# Side-chain swaps in a nanobody modelled against a VapC family toxin

The target was a type II toxin-antitoxin system VapC family toxin from Sphingomonadaceae.

Target sequence: MILADSSIWIDHLRDTDRDMAAMLNAGRILTHPFIIGEIALGSMRNRRTILHMLRRLPEVVQARNAEVDMLIEQIPLFNLGIGYIDAHLLVSARLTPGSSIWTRDRRLLQAAALLGVDRHMDRPH

Starting nanobody, numbered sequentially rather than by an antibody scheme: QVQLVESGGGMVQPGGSLRLSCAASGFNSSDYNSHWVRRAPGKGPEWVSTISSTSSFISYADSVEGRFTISRDNAKNTLYLQMNSLKPEDTALYYCAKTSVAGRSPGDFYWGQGTQVTVSS

Predicted complex (target, then binder):
Amino acid sequence: MILADSSIWIDHLRDTDRDMAAMLNAGRILTHPFIIGEIALGSMRNRRTILHMLRRLPEVVQARNAEVDMLIEQIPLFNLGIGYIDAHLLVSARLTPGSSIWTRDRRLLQAAALLGVDRHMDRPH
Amino acid sequence: QVQLVESGGGMVQPGGSLRLSCAASGFNSSDYNSHWVRRAPGKGPEWVSTISSTSSFISYADSVEGRFTISRDNAKNTLYLQMNSLKPEDTALYYCAKTSVAGRSPGDFYWGQGTQVTVSS
């Protein structure tokens, strides 16, 4: 199961990504409320249809603020060039068995590897 | 009980090379991503490099890319960092770290005690 970051979604909604379309059709894409929120703040055509689709996708186990704040200090996740929403996605993916992060941001992919949620297609779930 | 023990640090001139080792015990290497993290004098921790549990993903901090190479030997349960073209800015205590890829707990992150690298003329 794959949690795609906001930039992957925004690019897909602008110009269809074949890998995203295939994974959506296979039921392999997870969401997070913060991803949906970030997409909803953007400009989009077919807004109601797109948001309805996003809200029907399965969700990761949503990390609590205290869990995220703890891991920021313990790993550490600070000074890696990632944002707080990124940290929530990472910790939520770690809490969700068999999930991994899909991103084109090298910094987020590095942080994903620190939490063991980088794209490992051979990981059990 | 789990242990991570780093070795191979020392003093070297700028432009020199060192190879760090991290011996792991009590770990199944397929269950963990492995990392090098360093702490320079008066500074917080800085991530250096990662190799995933299957070696399918390898990544470096911008400051070391092209100069450092992470590798591992699963038969010896040992992680390596080859450091070439060393600079004074690389002076730090270097730690080996491991992160569970199968865990649900935020606490599955392990550190060694570190090995000192000093780059000066």
């Amino acid at each position: 199961m794959i949690l795609a970051d906001s930039s992957i979604w925004i690019d897909h909604l602008r110009d269809t990504d074949r890998d995203m379309a295939a994974m959506l059709n296979a039921g392999r894409i997870l969401t997070h409320p913060f991803i949906i929120g970030e997409i909803a703040l953007g400009s989009m055509r077919n807004r109601r249809t797109i948001l309805h689709m996003l809200r029907r996708l399965p969700e990761v186990v949503q990390a609590r603020n205290a869990e995220v704040d703890m891991l920021i200090e313990q790993i550490p996740l600070f000074n890696l060039g990632i944002g707080y929403i990124d940290a929530h996605l990472l910790v939520s993916a770690r809490l969700t068995p068999g999930s991994s992060i899909w991103t084109r941001d090298r910094r987020l992919l590095q942080a994903a590897a620190l939490l063991g949620v980088d794209r490992h297609m051979d990981r059990p779930h | 009980q789990v242990q991570l023990v780093e070795s191979g640090g020392g003093m070297v001139q700028p432009g020199g090379s060192l190879r760090l080792s991290c011996a792991a015990s009590g770990f199944n290497s397929s269950d963990y991503n492995s990392h090098w993290v360093r702490r320079a004098p008066g500074k917080g921790p800085e991530w250096v490099s990662t190799i995933s549990s299957t070696s399918s993903f390898i990544s470096y901090a911008d400051s070391v890319e092209g100069r450092f190479t992470i590798s591992r030997d699963n038969a010896k349960n040992t992680l390596y960092l080859q450091m070439n073209s060393l600079k004074p800015e690389d002076t730090a205590l270097y730690y080996c770290a491991k992160t569970s890829v199968a865990g649900r707990s935020p606490g599955d992150f392990y550190w060694g005690q570190g090995t000192q690298v000093t780059v000066s003329s």

None of these binders was made or assayed; all structures and binding effects are predictions.

## N33D and S105G

In the starting design, the first reference, CDR1's Asn33 hydrogen-bonded to the target's Asp118 and Ala113 backbone, while CDR3's Ser105 bonded through its backbone to target Arg94. The mutant's predicted affinity sank below the reference, and no reliable pose emerged. Placing one aspartate beside another may have caused repulsion, although glycine could also have loosened CDR3.

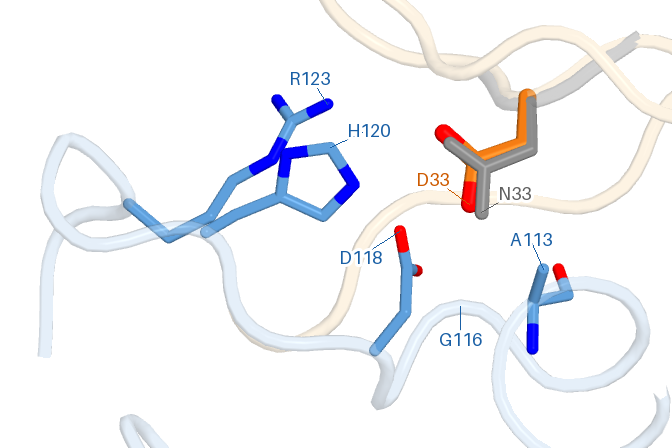
N33D overlaid on the earlier pose, with the old side chain gray, the new one orange and target residues, including Ala113 and Asp118, blue. The close-ups each come from a single predicted structure, whose polar contacts are dashed; the text counts only contacts that most of the models share.

## S52R and F57Y

In CDR2, Ser52 grazed target Asp118 and His120, and Phe57 rested against target Leu109 and Ala113. The swaps weakened modelled binding and left the pose uncertain. Arginine's bulk or tyrosine's hydroxyl may have fitted poorly.

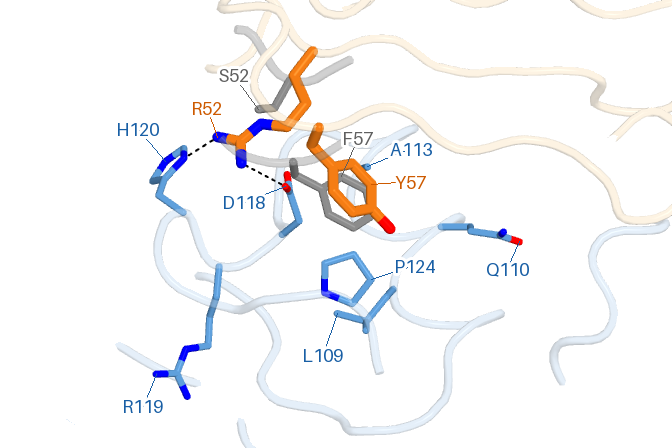
S52R and F57Y with target Leu109, Ala113, Asp118 and His120.

## P106I and F109M

CDR3's Pro106 lightly touched target Arg94, and Phe109 lay against target Ile75. This pair hurt predicted binding. With no dependable pose, the cause remained open, though flexible methionine may have replaced the ring poorly.

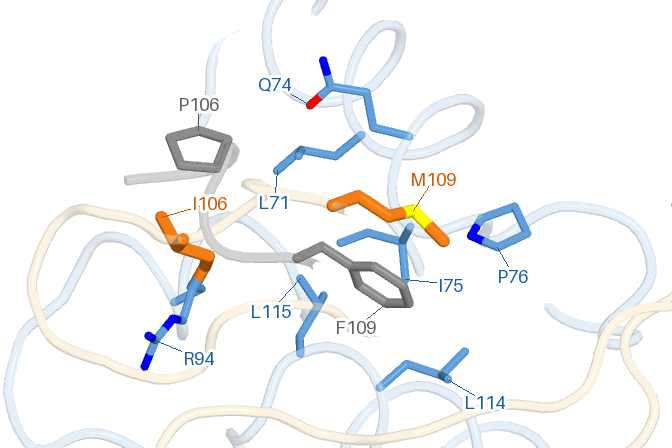
P106I and F109M with target Ile75, Arg94 and Leu115.

## R104I

Arg104 in CDR3 leaned on Pro97 in a target loop. The R104I mutant's computed affinity fell below the reference. Its contacts could not be resolved, but this lone swap suggested that arginine's reach or polar tip mattered.

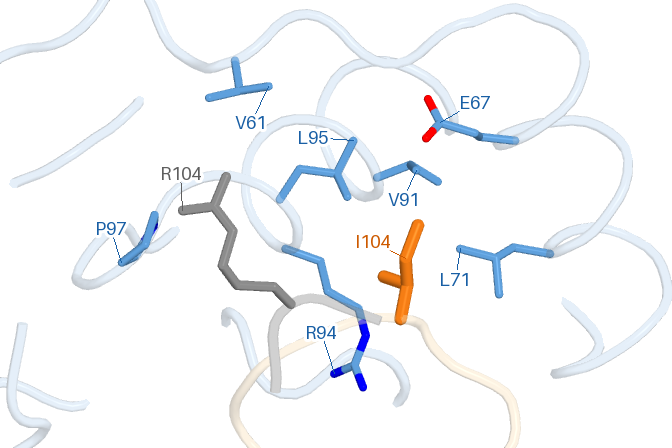
R104I overlaid on the earlier pose, with target Arg94, Leu95 and Pro97.

## S52E and S56A

Binder Ser52 skimmed target Asp118 and His120, whereas binder Ser56 had no lasting contact. The swaps were predicted to weaken binding, and the model settled on no clear pose. Glutamate may have been repelled by Asp118.

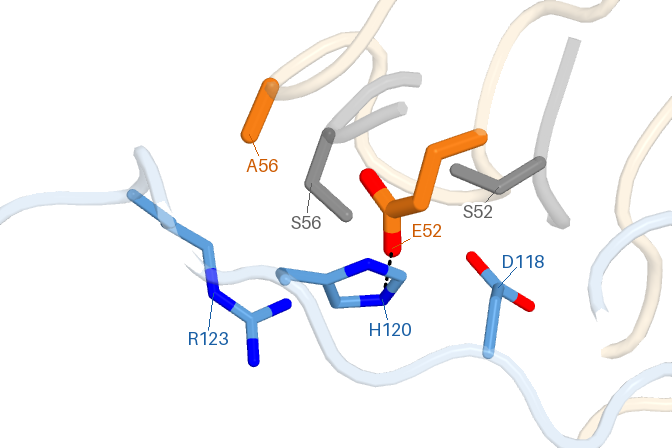
S52E and S56A with target Asp118, His120 and Arg123.

## H35F and F57R

Both binder residues faced one target helix, His35 of CDR1 touching Leu114 and Phe57 touching Leu109 and Ala113. Together the swaps hurt modelled binding, so the starting design remained the reference. No trustworthy pose resulted; crowding at 35 and a charge against nonpolar surface at 57 were both plausible causes.

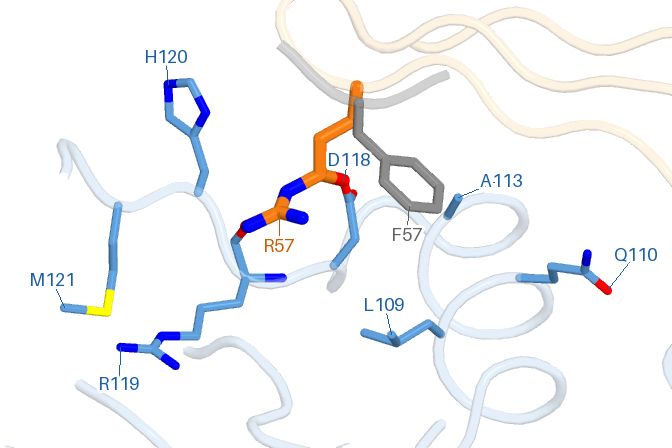
F57R with target Leu109, Gln110 and Ala113.

## S52T and G103S

Binder Ser52 sat at the edge of target Asp118 and His120, and CDR3's Gly103 brushed target Arg94. Predicted affinity rose, making this mutant the reference. Thr52 only grazed target Ala113 and Asp118, and Ser103 still only brushed Arg94, so these contacts did not explain the gain.

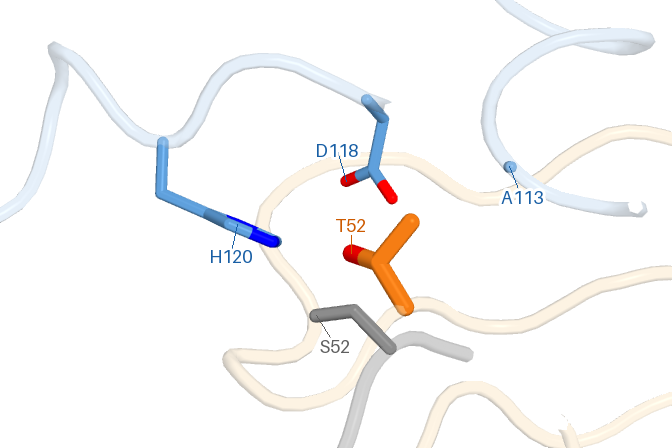
S52T with target Ala113, Asp118 and His120.

## S105K and P106L

In the new reference, binder Ser105 only skimmed target Arg94, and Pro106 had no stable partner. The swaps strengthened predicted binding and were carried forward. Lys105 hydrogen-bonded through its backbone to Arg94, while Leu106 nestled against Glu67, Met70 and Leu95 on the target's helices. Leucine's added packing was a plausible cause, since a backbone bond does not require lysine.

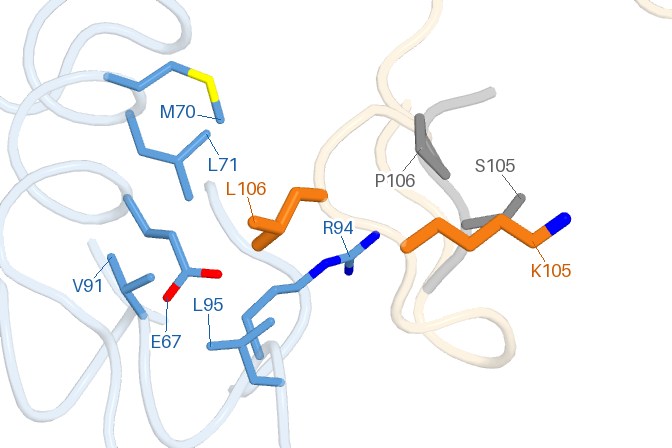
S105K and P106L, the old binder overlaid on the new pose, with target Glu67, Met70, Arg94 and Leu95.

## T54Y and F109D

Thr54 in CDR2 made no persistent contact, while binder Phe109 pressed against target Ile75 and Leu115. This pair badly hurt computed binding, leaving no credible pose. The likelier cause was the exchange of a nonpolar ring for a charge beside two hydrophobic residues, although Tyr54 may have contributed.

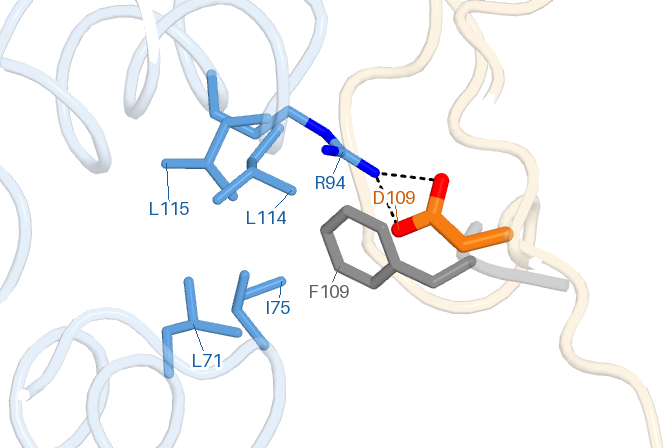
F109D with target Leu71, Ile75 and Leu115.

## S56N and F57L

Binder Ser56 now brushed target His120, and Phe57 covered target Leu109, Gln110 and Ala113. The mutant's expected affinity climbed above the reference, and both swaps were kept. Asn56 held no steady contact, and Leu57 retained only Leu109; elsewhere, binder Leu106 traded target Met70 for Arg94. The reduced CDR2 contact did not itself explain the gain, though a smaller nonpolar residue may have eased the fit.

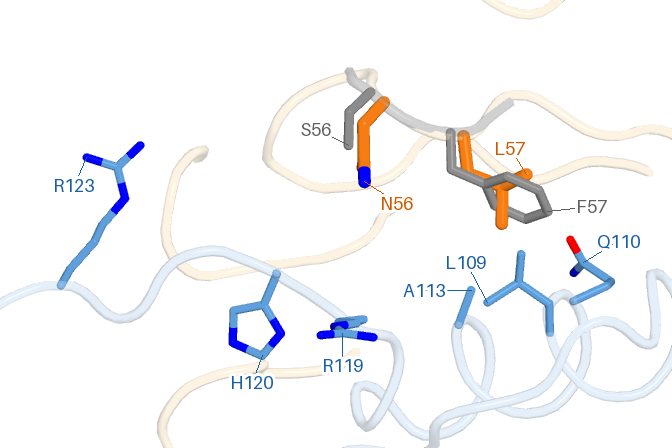
S56N and F57L with target Leu109, Gln110, Ala113 and His120.

## T50L and F109L

CDR2's Thr50 hydrogen-bonded to target Gln110, and binder Phe109 contacted target Ile75 and Leu115. The swaps left predicted binding about unchanged and were not kept. Leu50 lay against target Gln110, Ala113 and Leu114, while the binder's Leu109 reached only Ile75. New packing may have offset the lost hydrogen bond and ring contact.

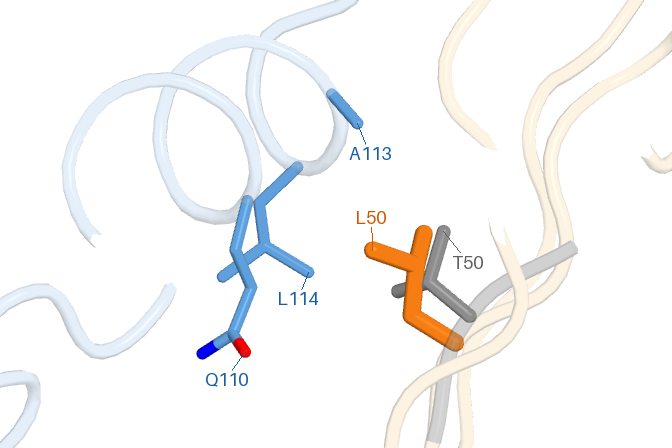
T50L with target Gln110, Ala113 and Leu114.

## K105S

Binder Lys105 bonded to target Arg94 through its backbone. Restoring serine helped modelled binding, and this mutant became the reference. Ser105 kept that bond and added one between the two backbones. Binder Phe109 gained contact with Arg94, binder Arg104 exchanged bonds to the target's Ala93 and Thr96 backbones for packing against Thr96, and binder Val101 lost target Gly116.

A small, neutral side chain probably approached the positive Arg94 more easily. The result also suggested that P106L had driven the earlier paired gain.

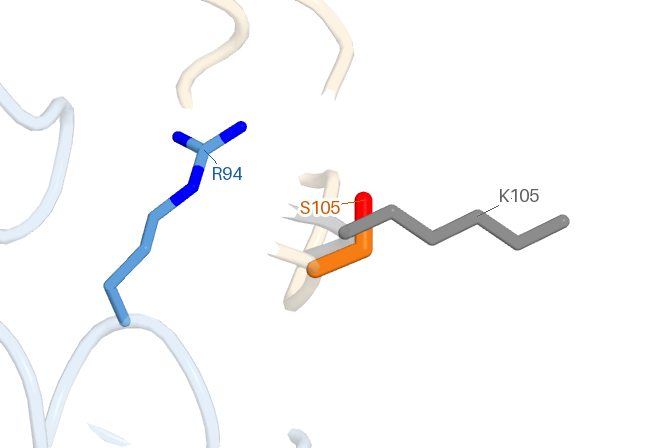
K105S with target Arg94.

## H35L and F109Y

Binder His35 touched target Leu114, and Phe109 sat among target Ile75, Arg94 and Leu115. The mutant's predicted affinity dropped far below the reference, with no reliable pose. Burying tyrosine's hydroxyl may have been costly, but that could not be separated from losing histidine.

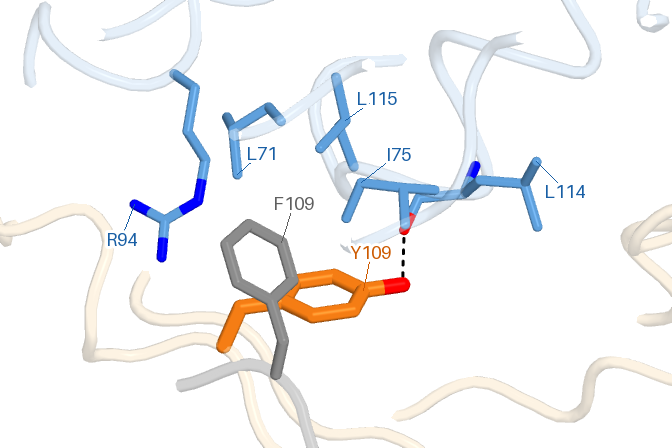
F109Y with target Ile75, Arg94 and Leu115.

## N33K and H35L

Binder Asn33 bonded to the target's Asp118 and Ala113 backbone, and His35 rested on target Leu114. The swaps weakened computed binding. The pose shifted, with Lys33 bonding instead to the target's His120 and Gly116 backbone, and Leu35 still touching Leu114.

Framework Val37 and Pro45 also reached Leu114, and the Trp47 backbone bonded to target Gln110. However, binder Pro45, Trp47 and Thr50 lost their respective contacts with target Phe78, Leu80 and Gln110. The new interactions apparently did not repay those lost.

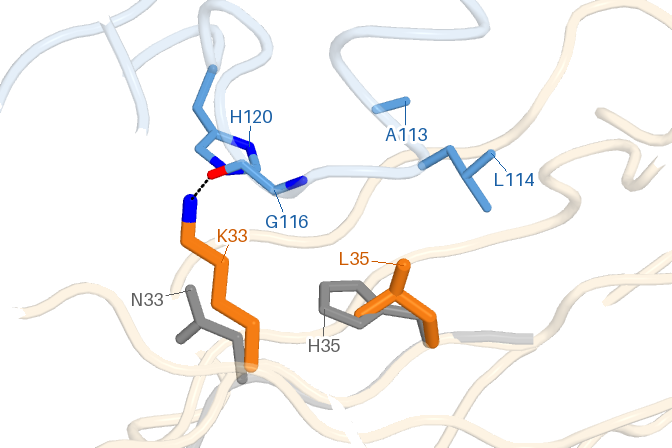
N33K and H35L, the old binder overlaid on the new pose, with target Ala113, Leu114, Gly116 and His120.

## T54L and N56T

In CDR2, Thr54 grazed target His120, and Asn56 had no regular partner. This pair made little difference to predicted binding, and the reference stood. Neither new residue engaged the target steadily, which probably explained the tolerance.

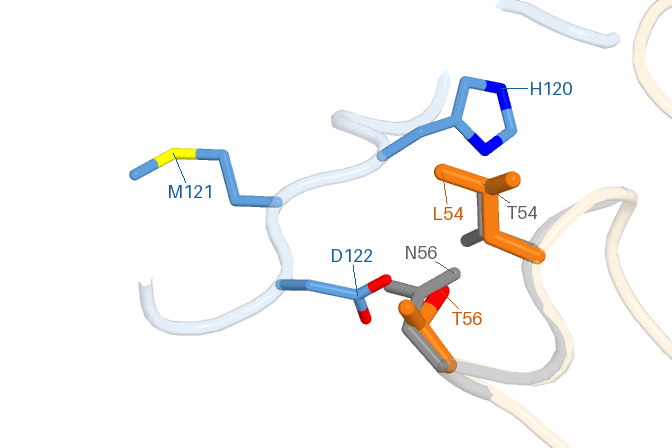
T54L and N56T with target His120, Met121 and Asp122.

## T50M and S59L

CDR2's Thr50 and Ser59 both hydrogen-bonded to target Gln110. The mutant's modelled affinity sank far below the reference, and its pose was unresolved. Neither replacement offered a hydroxyl. Because an earlier mutant had tolerated leucine at 50, losing Ser59, or both bonds together, was the likelier cause.

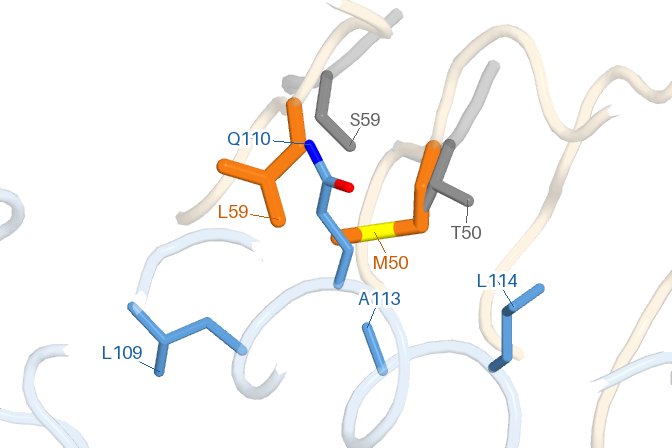
T50M and S59L with target Leu109, Gln110, Ala113 and Leu114.

## S52T, S56N, F57L, G103S and P106L combined

The best design was the reference established by K105S. It carried these five swaps and was predicted to bind far better than the start, through a confidently modelled interface.

Final sequence: QVQLVESGGGMVQPGGSLRLSCAASGFNSSDYNSHWVRRAPGKGPEWVSTITSTSNLISYADSVEGRFTISRDNAKNTLYLQMNSLKPEDTALYYCAKTSVASRSLGDFYWGQGTQVTVSS

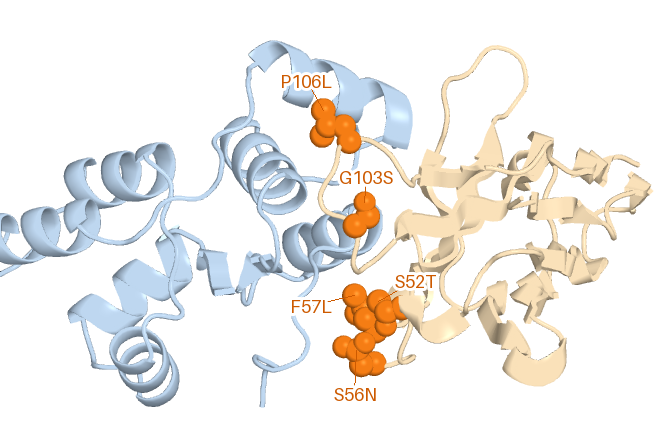
The whole final complex, with the target pale blue, the binder pale orange and side chains that differ from the start as orange spheres.

The predictions favored nonpolar side chains against the target's helices: binder Leu106 on Glu67, Met70 and Leu95, binder Phe109 on Ile75, Arg94 and Leu115, and binder Leu57 on Leu109. Framework Pro45, Trp47 and Trp111 extended this packing but were never varied.

They also favored compact polar residues at the binder's anchors: Asn33 for target Ala113 and Asp118, His35 and Thr99 for target Leu114, and Thr50 and Ser59 for target Gln110. Near target Arg94, the preference was for backbone bonds from binder Ser100 and Ser105, with serine preferred to lysine at 105. Arginine was preferred to isoleucine at 104, despite lying near Arg94's like charge in the final model. Binder positions 54 and 56 appeared permissive.

The predictions argued against charges at binder positions 33, 52 and 57 and against replacing His35. The largest losses came with a polar group at 109 or removal of both hydroxyls facing target Gln110. These cautions came from paired swaps, so the blame on any one position remained an inference.